Substitutions in a minibinder against endoribonuclease YbeY

The starting design was a 63-residue minibinder for which no reliable placement emerged on its target, endoribonuclease YbeY from Acidobacteriota. All structures were computed, and every effect on binding was inferred from those models rather than measured.

Target sequence: MSGACYRIAVVIEIANRQRLISIDGANLENLGSAVLKHVLGGDQVALTIAIVRDPAIKKLNHRYRGVNSATDVLSFPANDGVPGASGARREPESFDGDFLGDVLISADTAARQAAGAGITIEREIQELVIHGILHICGYDHETDQGEMNRLEVKLRRKLLD

Starting binder: MIELGEGASFILAQLVAMEELDRQGEDEIKEIKIENKKDYTIVSFIADGNTVKVKLPKRLKLR

Predicted starting complex, target first:
Amino acid sequence: MSGACYRIAVVIEIANRQRLISIDGANLENLGSAVLKHVLGGDQVALTIAIVRDPAIKKLNHRYRGVNSATDVLSFPANDGVPGASGARREPESFDGDFLGDVLISADTAARQAAGAGITIEREIQELVIHGILHICGYDHETDQGEMNRLEVKLRRKLLD
Amino acid sequence: MIELGEGASFILAQLVAMEELDRQGEDEIKEIKIENKKDYTIVSFIADGNTVKVKLPKRLKLR
Repeated sequence: MSGACYRIAVVIEIANRQRLISIDGANLENLGSAVLKHVLGGDQVALTIAIVRDPAIKKLNHRYRGVNSATDVLSFPANDGVPGASGARREPESFDGDFLGDVLISADTAARQAAGAGITIEREIQELVIHGILHICGYDHETDQGEMNRLEVKLRRKLLD
Repeated sequence: MIELGEGASFILAQLVAMEELDRQGEDEIKEIKIENKKDYTIVSFIADGNTVKVKLPKRLKLR
């Protein structure tokens, strides 16, 4: 807990590791901050969003989830610097204002999904950012009763529409 | 040892290491080892018979 308990700071780092598509880093920083403020109340937290290519995300998906294929988004909640640990803490007011984890997005898969859905690549990336951050915050649509999906829809409407 | 700036994540360190391995012609991350020290974390890989080490600050206690 820092001595700045009435300071609200959200730090989003955008790591663009590809040149296949243009990335509006400031837009994604603002989006990530808005999602975290909505879900966690804007405590002192940090998050990385990395935009990568299919080969890189495939290697990490295989390494950490045992799935030898690319995917659109991977989330790695932080756990004392050891990746692959189970989800981030979900006690926003008690979280020590530390690094929450990483969201990785494949530019290649996002482009294909955007084309298939008839939306812009920018919109698809934004939707994947929301999805990935919710996982970082401990939401899991495979084990819940629809809470994550409802929150996703709400955030898309509030922040993207 | 590859050192990233303060605030770099473990996953970002791995992405950087993978890019270096690609430049060396190695396309597989092998024997990942994580050493969690008091003030930093070291992530190690084997590439082309050599150990590649990346040092991360302990971001969970940053600020």

Each mutant was made from the best design so far and compared with it. Substituted residues are always the binder's.

Mutant 1. Ser9 went to Ala and Lys61 to Glu, both loop residues with no assignable contacts. The pair was predicted to impair binding and was dropped. The binder still had no dependable pose, so no structural reason could be given.

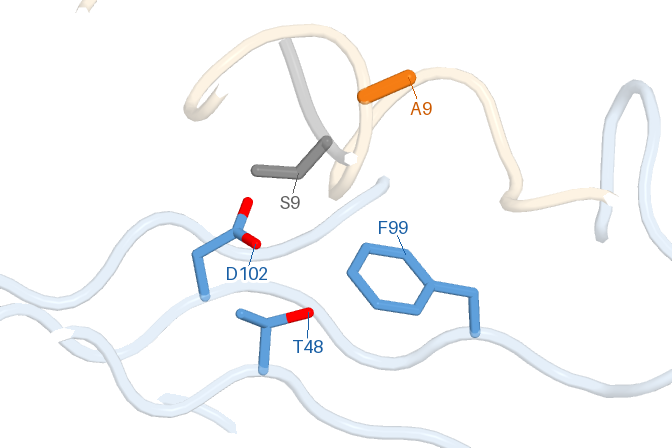
Ser9 to Ala near target Thr48, Phe99 and Asp102, with the old side chain gray, the new one orange and target residues blue. These views use one predicted model apiece and draw its polar contacts as dashes; the text counts only contacts that most of the models share.

Mutant 2. Ile32, in the first strand, went to Thr and Lys61 to Asn; neither had known contacts. This mutant came out far ahead in the prediction and became the best design so far. The binder now had a defined pose, with its first helix against the target. Thr32 only grazed target Arg63, and Asn61 target Asp96, too little to explain the gain.

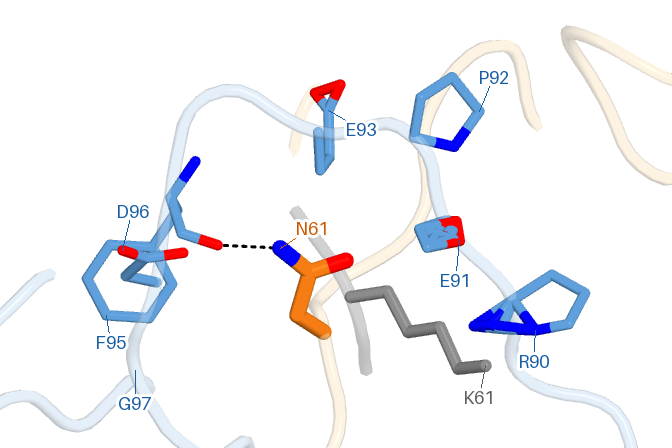
Lys61 to Asn beside target Glu93, Phe95 and Asp96.

Mutant 3. Ser9 went to Arg and helix residue Ile11 to His. Ser9 had rested on target Phe99 and hydrogen-bonded to Asp102, while Ile11 had packed against target Phe76, Asp102 and Leu104. Predicted binding suffered badly, and no reliable pose remained. Arginine may have been too large for its site, and histidine too polar for a mostly hydrophobic patch.

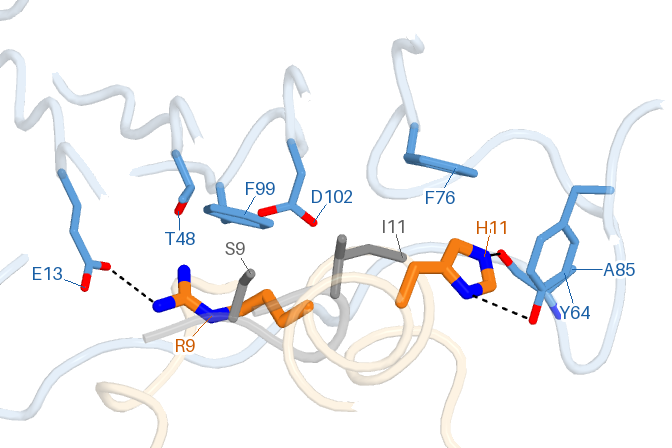
Ile11 to His and Ser9 to Arg, with target Phe76, Phe99 and Asp102.

Mutant 4. The same two contact residues were changed, Ser9 to Asn and Ile11 to Val. The mutant fell far behind in the prediction and could not be placed with confidence. Valine is just one carbon shorter than isoleucine, and asparagine can still hydrogen-bond, so at least one site seemed to need a precise shape.

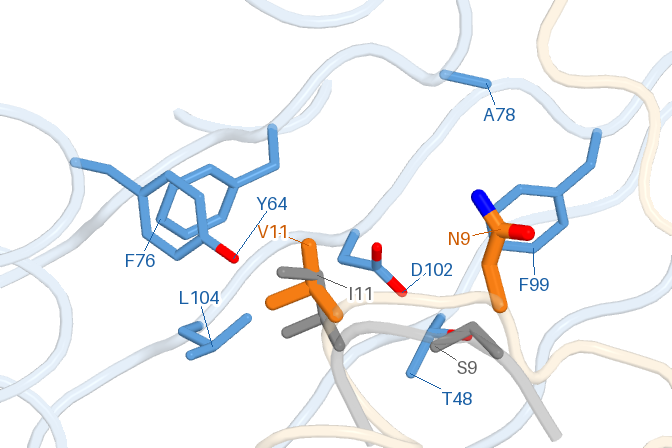
Ile11 to Val and Ser9 to Asn, with target Phe76, Phe99, Asp102 and Leu104.

Mutant 5. Phe10, a helix residue lying against target Pro83, went to Pro, and Asn36, a strand residue without steady contacts, to Lys. The substitutions were predicted to impair binding. The binder shifted: Pro10 met target Val82, Lys36 stayed free, and binder Ile34 and Arg59 gained target Ala85 and Phe99, respectively. Those gains may not have offset losing the broad aromatic ring.

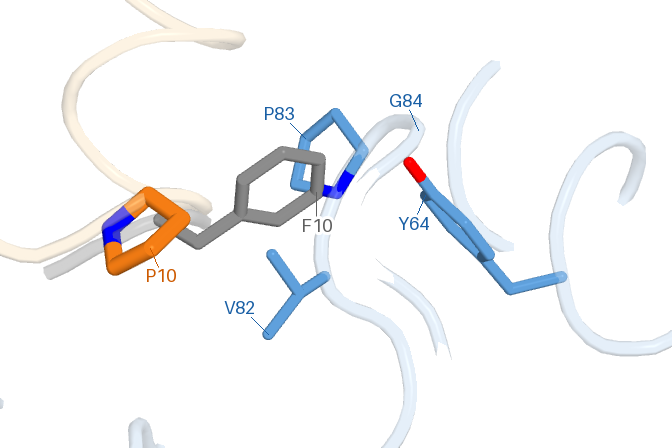
Phe10 to Pro near target Val82 and Pro83.

Mutant 6. Gln14 went to Gly and Arg59 to Phe. From the helix, Gln14 had packed on target Leu60 and Tyr64 and hydrogen-bonded to Tyr64; Arg59 had merely skimmed the target loop between Ala88 and Glu93. A large loss of binding was predicted. Neither new residue held a contact, and in the shifted pose binder Met18 left target Ala56. Glycine, which lacks a side chain and tends to destabilize helices, was the likelier cause.

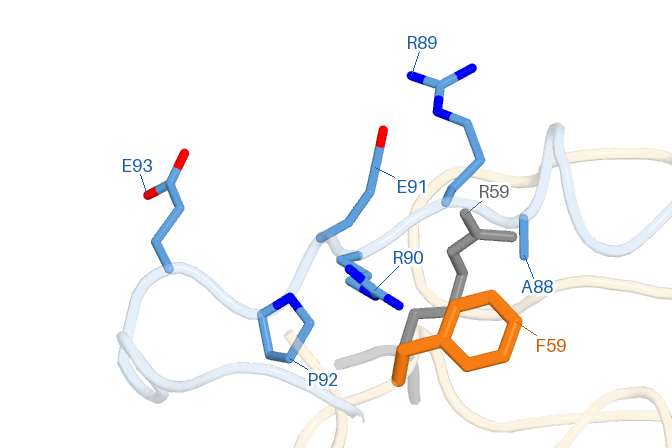
Arg59 to Phe beside target Arg89, Glu91 and Glu93.

Mutant 7. Met18, packed against target Ala56, Lys59 and Leu60, went to Gln. Binder Leu60, a loop residue brushing target Glu93 and Phe95, went to Phe. The prediction put this mutant behind. As the pose moved, Phe60 reached target Phe99, but Gln18 kept only a faint contact with target Lys59. A polar amide probably suited that surface less well than methionine's nonpolar chain.

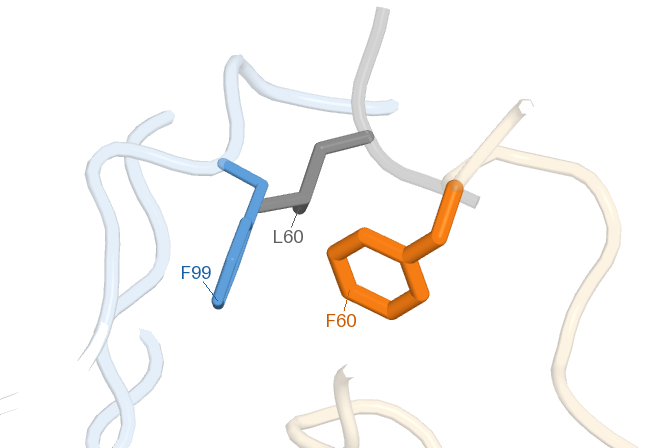
Binder Leu60 to Phe near target Phe99, with the two designs superimposed.

Mutant 8. Arg59 went to Pro and Asn61 to Lys, replacing residues that had lightly touched the target loop between Ala88 and Asp96. Predicted binding was about level, and the pair was not kept. The pose shifted, leaving Pro59 free and Lys61 grazing target Asn79, Glu93 and Phe95. Neither tail position seemed to contribute much.

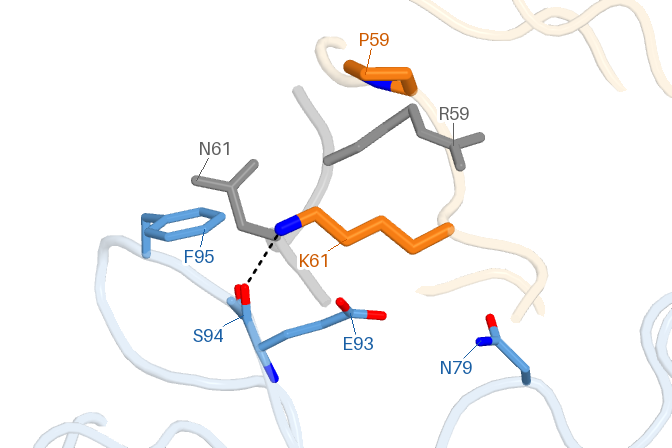
Asn61 to Lys and Arg59 to Pro, with target Asn79, Glu93 and Phe95.

Mutant 9. Ile11, seated on target Phe76, Asp102 and Leu104, went to Ala, and Ile34, a strand residue just reaching target Gly84, to Leu. Binding was predicted to be greatly impaired. No trustworthy pose survived, probably because alanine could not fill the space isoleucine had occupied, though Leu34 may have contributed.

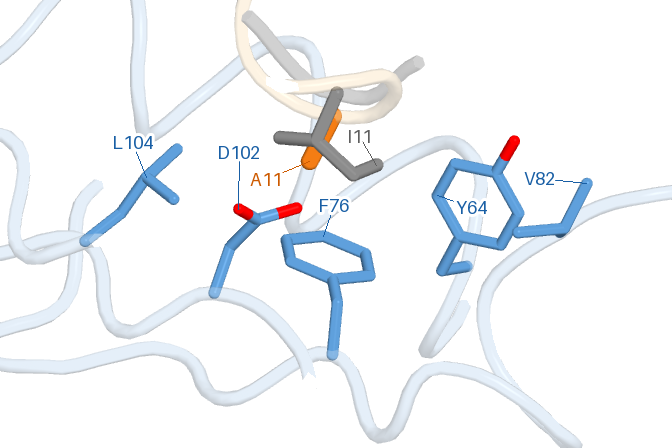
Ile11 to Ala among target Phe76, Asp102 and Leu104.

Mutant 10. Asn61, in glancing contact with target Asp96, went to Thr, and binder Arg63, which had no steady partner, to Lys. The prediction showed essentially no change, so the best design so far stood. The pose shifted and neither new residue engaged the target, again suggesting a tolerant tail.

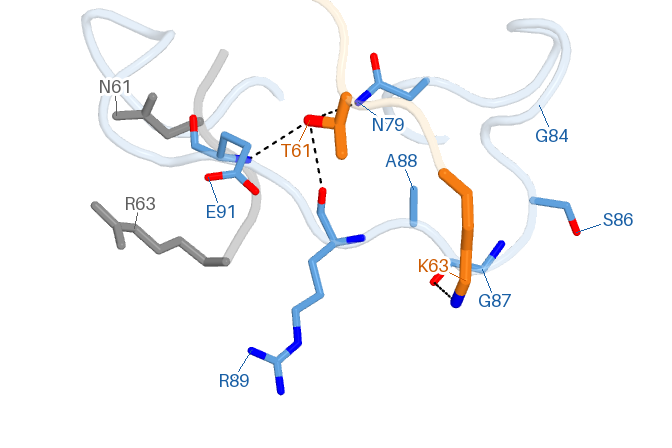
Binder Asn61 to Thr and Arg63 to Lys, with target Asn79, Arg89 and Glu91.

Mutant 11. Gly7, in the loop before the helix and faintly touching target Glu13 and Thr48, went to Tyr; Leu62, without steady contacts, went to Gln. This mutant came out behind in the prediction. Tyr7 packed on target Val11, Ala46 and Pro92, Gln62 stayed free, and binder Ile11 gained target Tyr64. However, the backbone hydrogen bond from binder Ile29 to target Arg63 was lost, perhaps because the bulky ring displaced the binder.

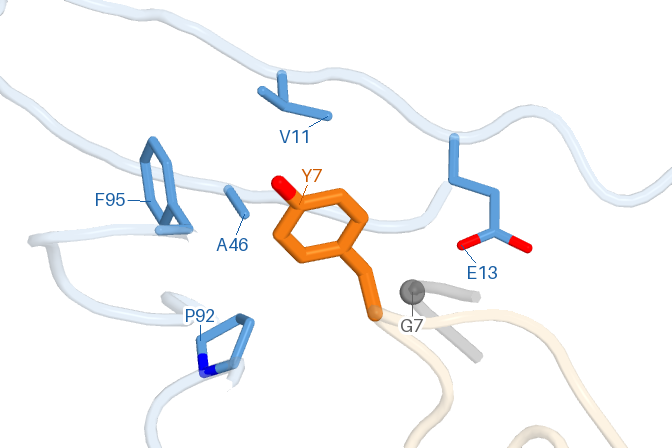
Gly7 to Tyr, with target Val11, Glu13, Ala46 and Pro92.

Mutant 12. Ser9, the partner of target Phe99 and Asp102, went to Trp, and the unengaged binder Arg63 to Asn. Predicted binding dropped steeply. Trp9 still packed on Phe99 but lost the hydrogen bond to Asp102, and Asn63 made no steady contact. The pose shifted, also breaking binder Ile29's bond to target Arg63. Position 9 appeared to need a small hydrogen-bonding side chain.

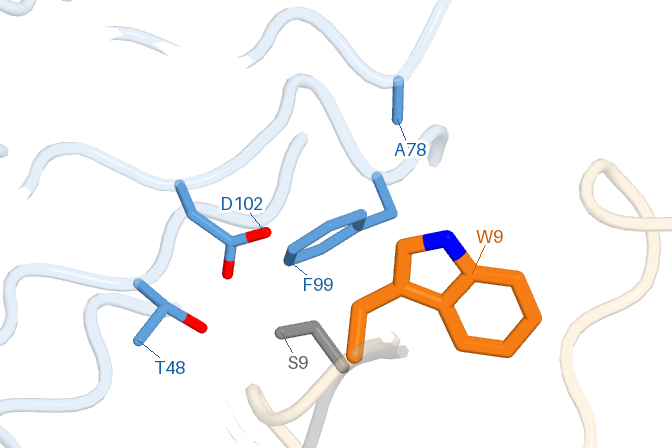
Ser9 to Trp, with target Thr48, Phe99 and Asp102.

Mutant 13. Gly7, close to target Glu13 and Thr48, went to Asn, and Thr32, grazing target Arg63, back to Ile. The pair was predicted to improve binding and was carried forward as the best design so far. Asn7 lightly touched target Val11, Glu13 and Thr48, while Ile32 packed on Arg63. Isoleucine plausibly covered the nonpolar stem of that arginine better, but the two effects were not separated.

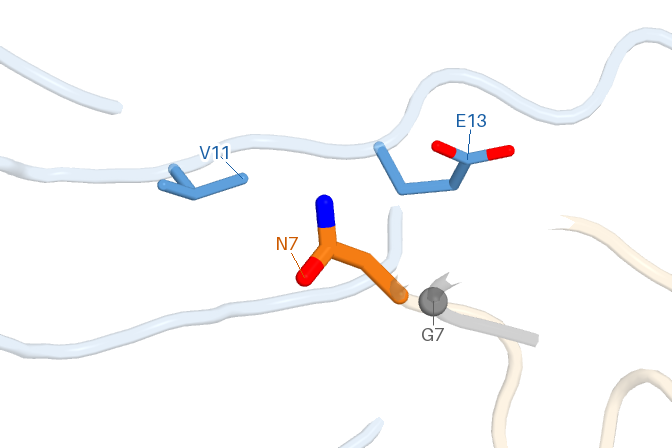
Gly7 to Asn beside target Val11 and Glu13.

Mutant 14. Met18, lying on target Ala56, Lys59 and Leu60, went to Tyr, and binder Arg59, by now without a partner, to Lys. The mutant trailed in the prediction. Tyr18 kept target Lys59 and Leu60 but lost Ala56, and binder Lys59 stayed free. Binder Leu15 traded target Leu104 for Ala56, while Ile11 gained target Tyr64 and Val16 target Arg17. A rigid ring probably fitted less well than flexible methionine.

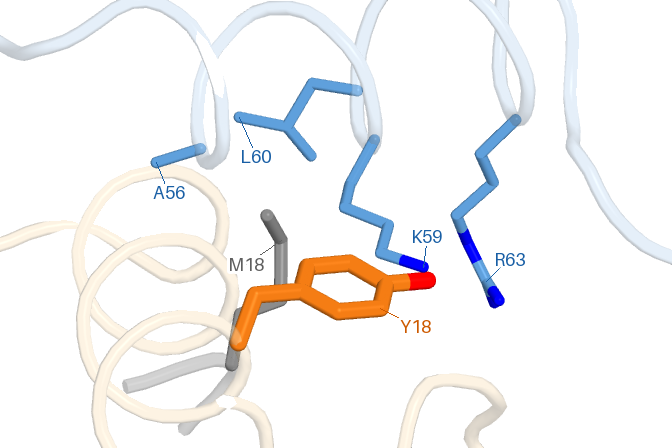
Met18 to Tyr against target Ala56, Lys59 and Leu60.

Mutant 15. Ile32, packed on target Arg63, went to Leu, and Lys58, a loop residue brushing target Phe95, to Glu. The prediction placed this mutant far behind. The binder took a different pose in which neither new residue held a contact. Lost branching near the strand backbone could have mattered, as could a negative charge near an acidic target loop.

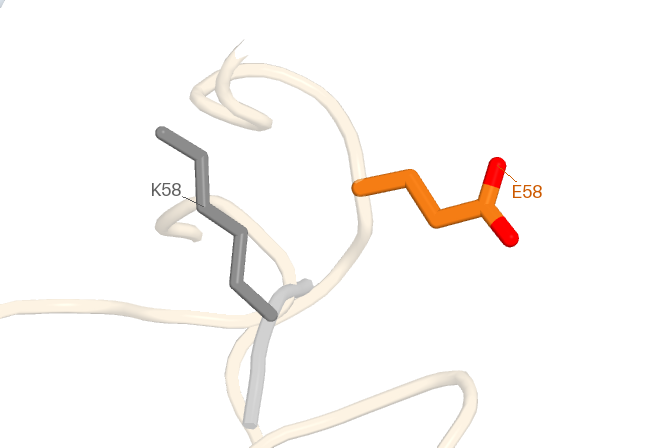
Lys58 to Glu with the two designs superimposed and no target residue drawn.

Mutant 16. Leu15, a helix residue set against target Val52, Leu60 and Leu104, went to Arg, and Ile34, now without steady contacts, to Leu. Binding was predicted to be severely impaired, and the pose became uncertain. A charge in that hydrophobic patch was the likely problem, although Leu34 had also accompanied the loss in mutant 9.

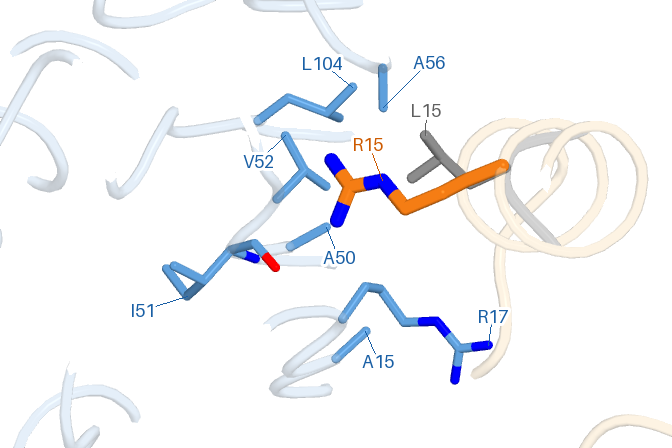
Leu15 to Arg, overlaid on the earlier pose, with target Val52, Ala56 and Leu104.

Mutant 17. Leu12, packed from the helix onto target Ala15, went to Tyr, and Leu15, on target Val52, Leu60 and Leu104, to Gln. This mutant also came out far behind in the prediction, with no dependable pose. Even an uncharged polar group seemed unsuited to position 15, though tyrosine may also have crowded position 12.

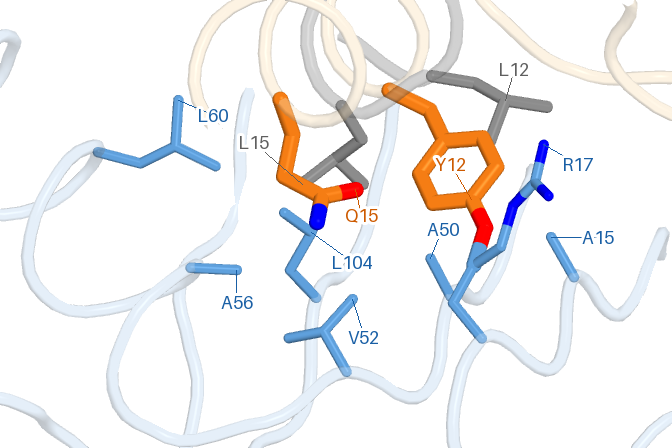
Leu15 to Gln and Leu12 to Tyr, with target Ala15, Val52, Leu60 and Leu104.

Mutant 13 was the best design overall, with a confidently modelled interface and far better predicted binding than the start. It differed from the start only by Gly7 to Asn and Lys61 to Asn.

Final binder: MIELGENASFILAQLVAMEELDRQGEDEIKEIKIENKKDYTIVSFIADGNTVKVKLPKRLNLR

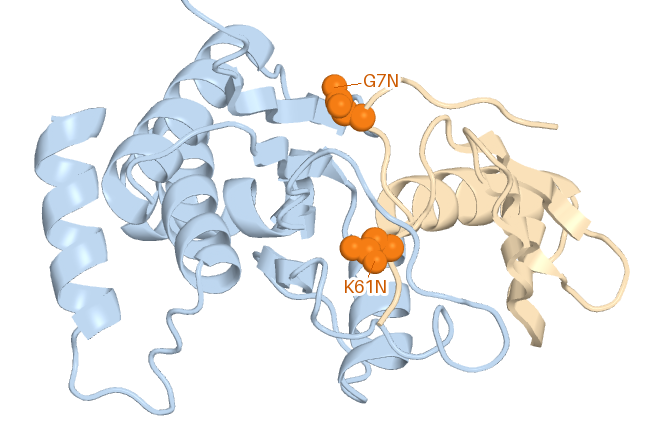
The final complex, with the target pale blue, the binder pale orange and side chains that differ from the start as orange spheres.

Because substitutions came in pairs, individual preferences remained inferences. The predictions favored a binder helix with aliphatic side chains at its center: Ile11 on target Phe76 and Leu104, Leu12 on Ala15, Leu15 on Val52, Leu60 and Leu104, and flexible Met18 on Ala56, Lys59 and Leu60. At the edges, they favored binder Phe10 on target Val82 and Ile32 on target Arg63.

The favored polar contacts were hydrogen bonds from the small binder Ser9 to target Asp102, from Gln14 to target Tyr64, and from the Ile29 backbone to target Arg63. Binder Glu19 also formed a salt bridge with target Arg17, though it was never varied. Binder positions 59, 61 and 63 tolerated some change.

The predictions argued against large residues at binder positions 7 and 9, proline at 10, smaller or polar residues at 11, glycine at 14, polar or charged residues at 15, and an amide or ring at 18. New contacts at the rim did not make up for disturbing this central fit.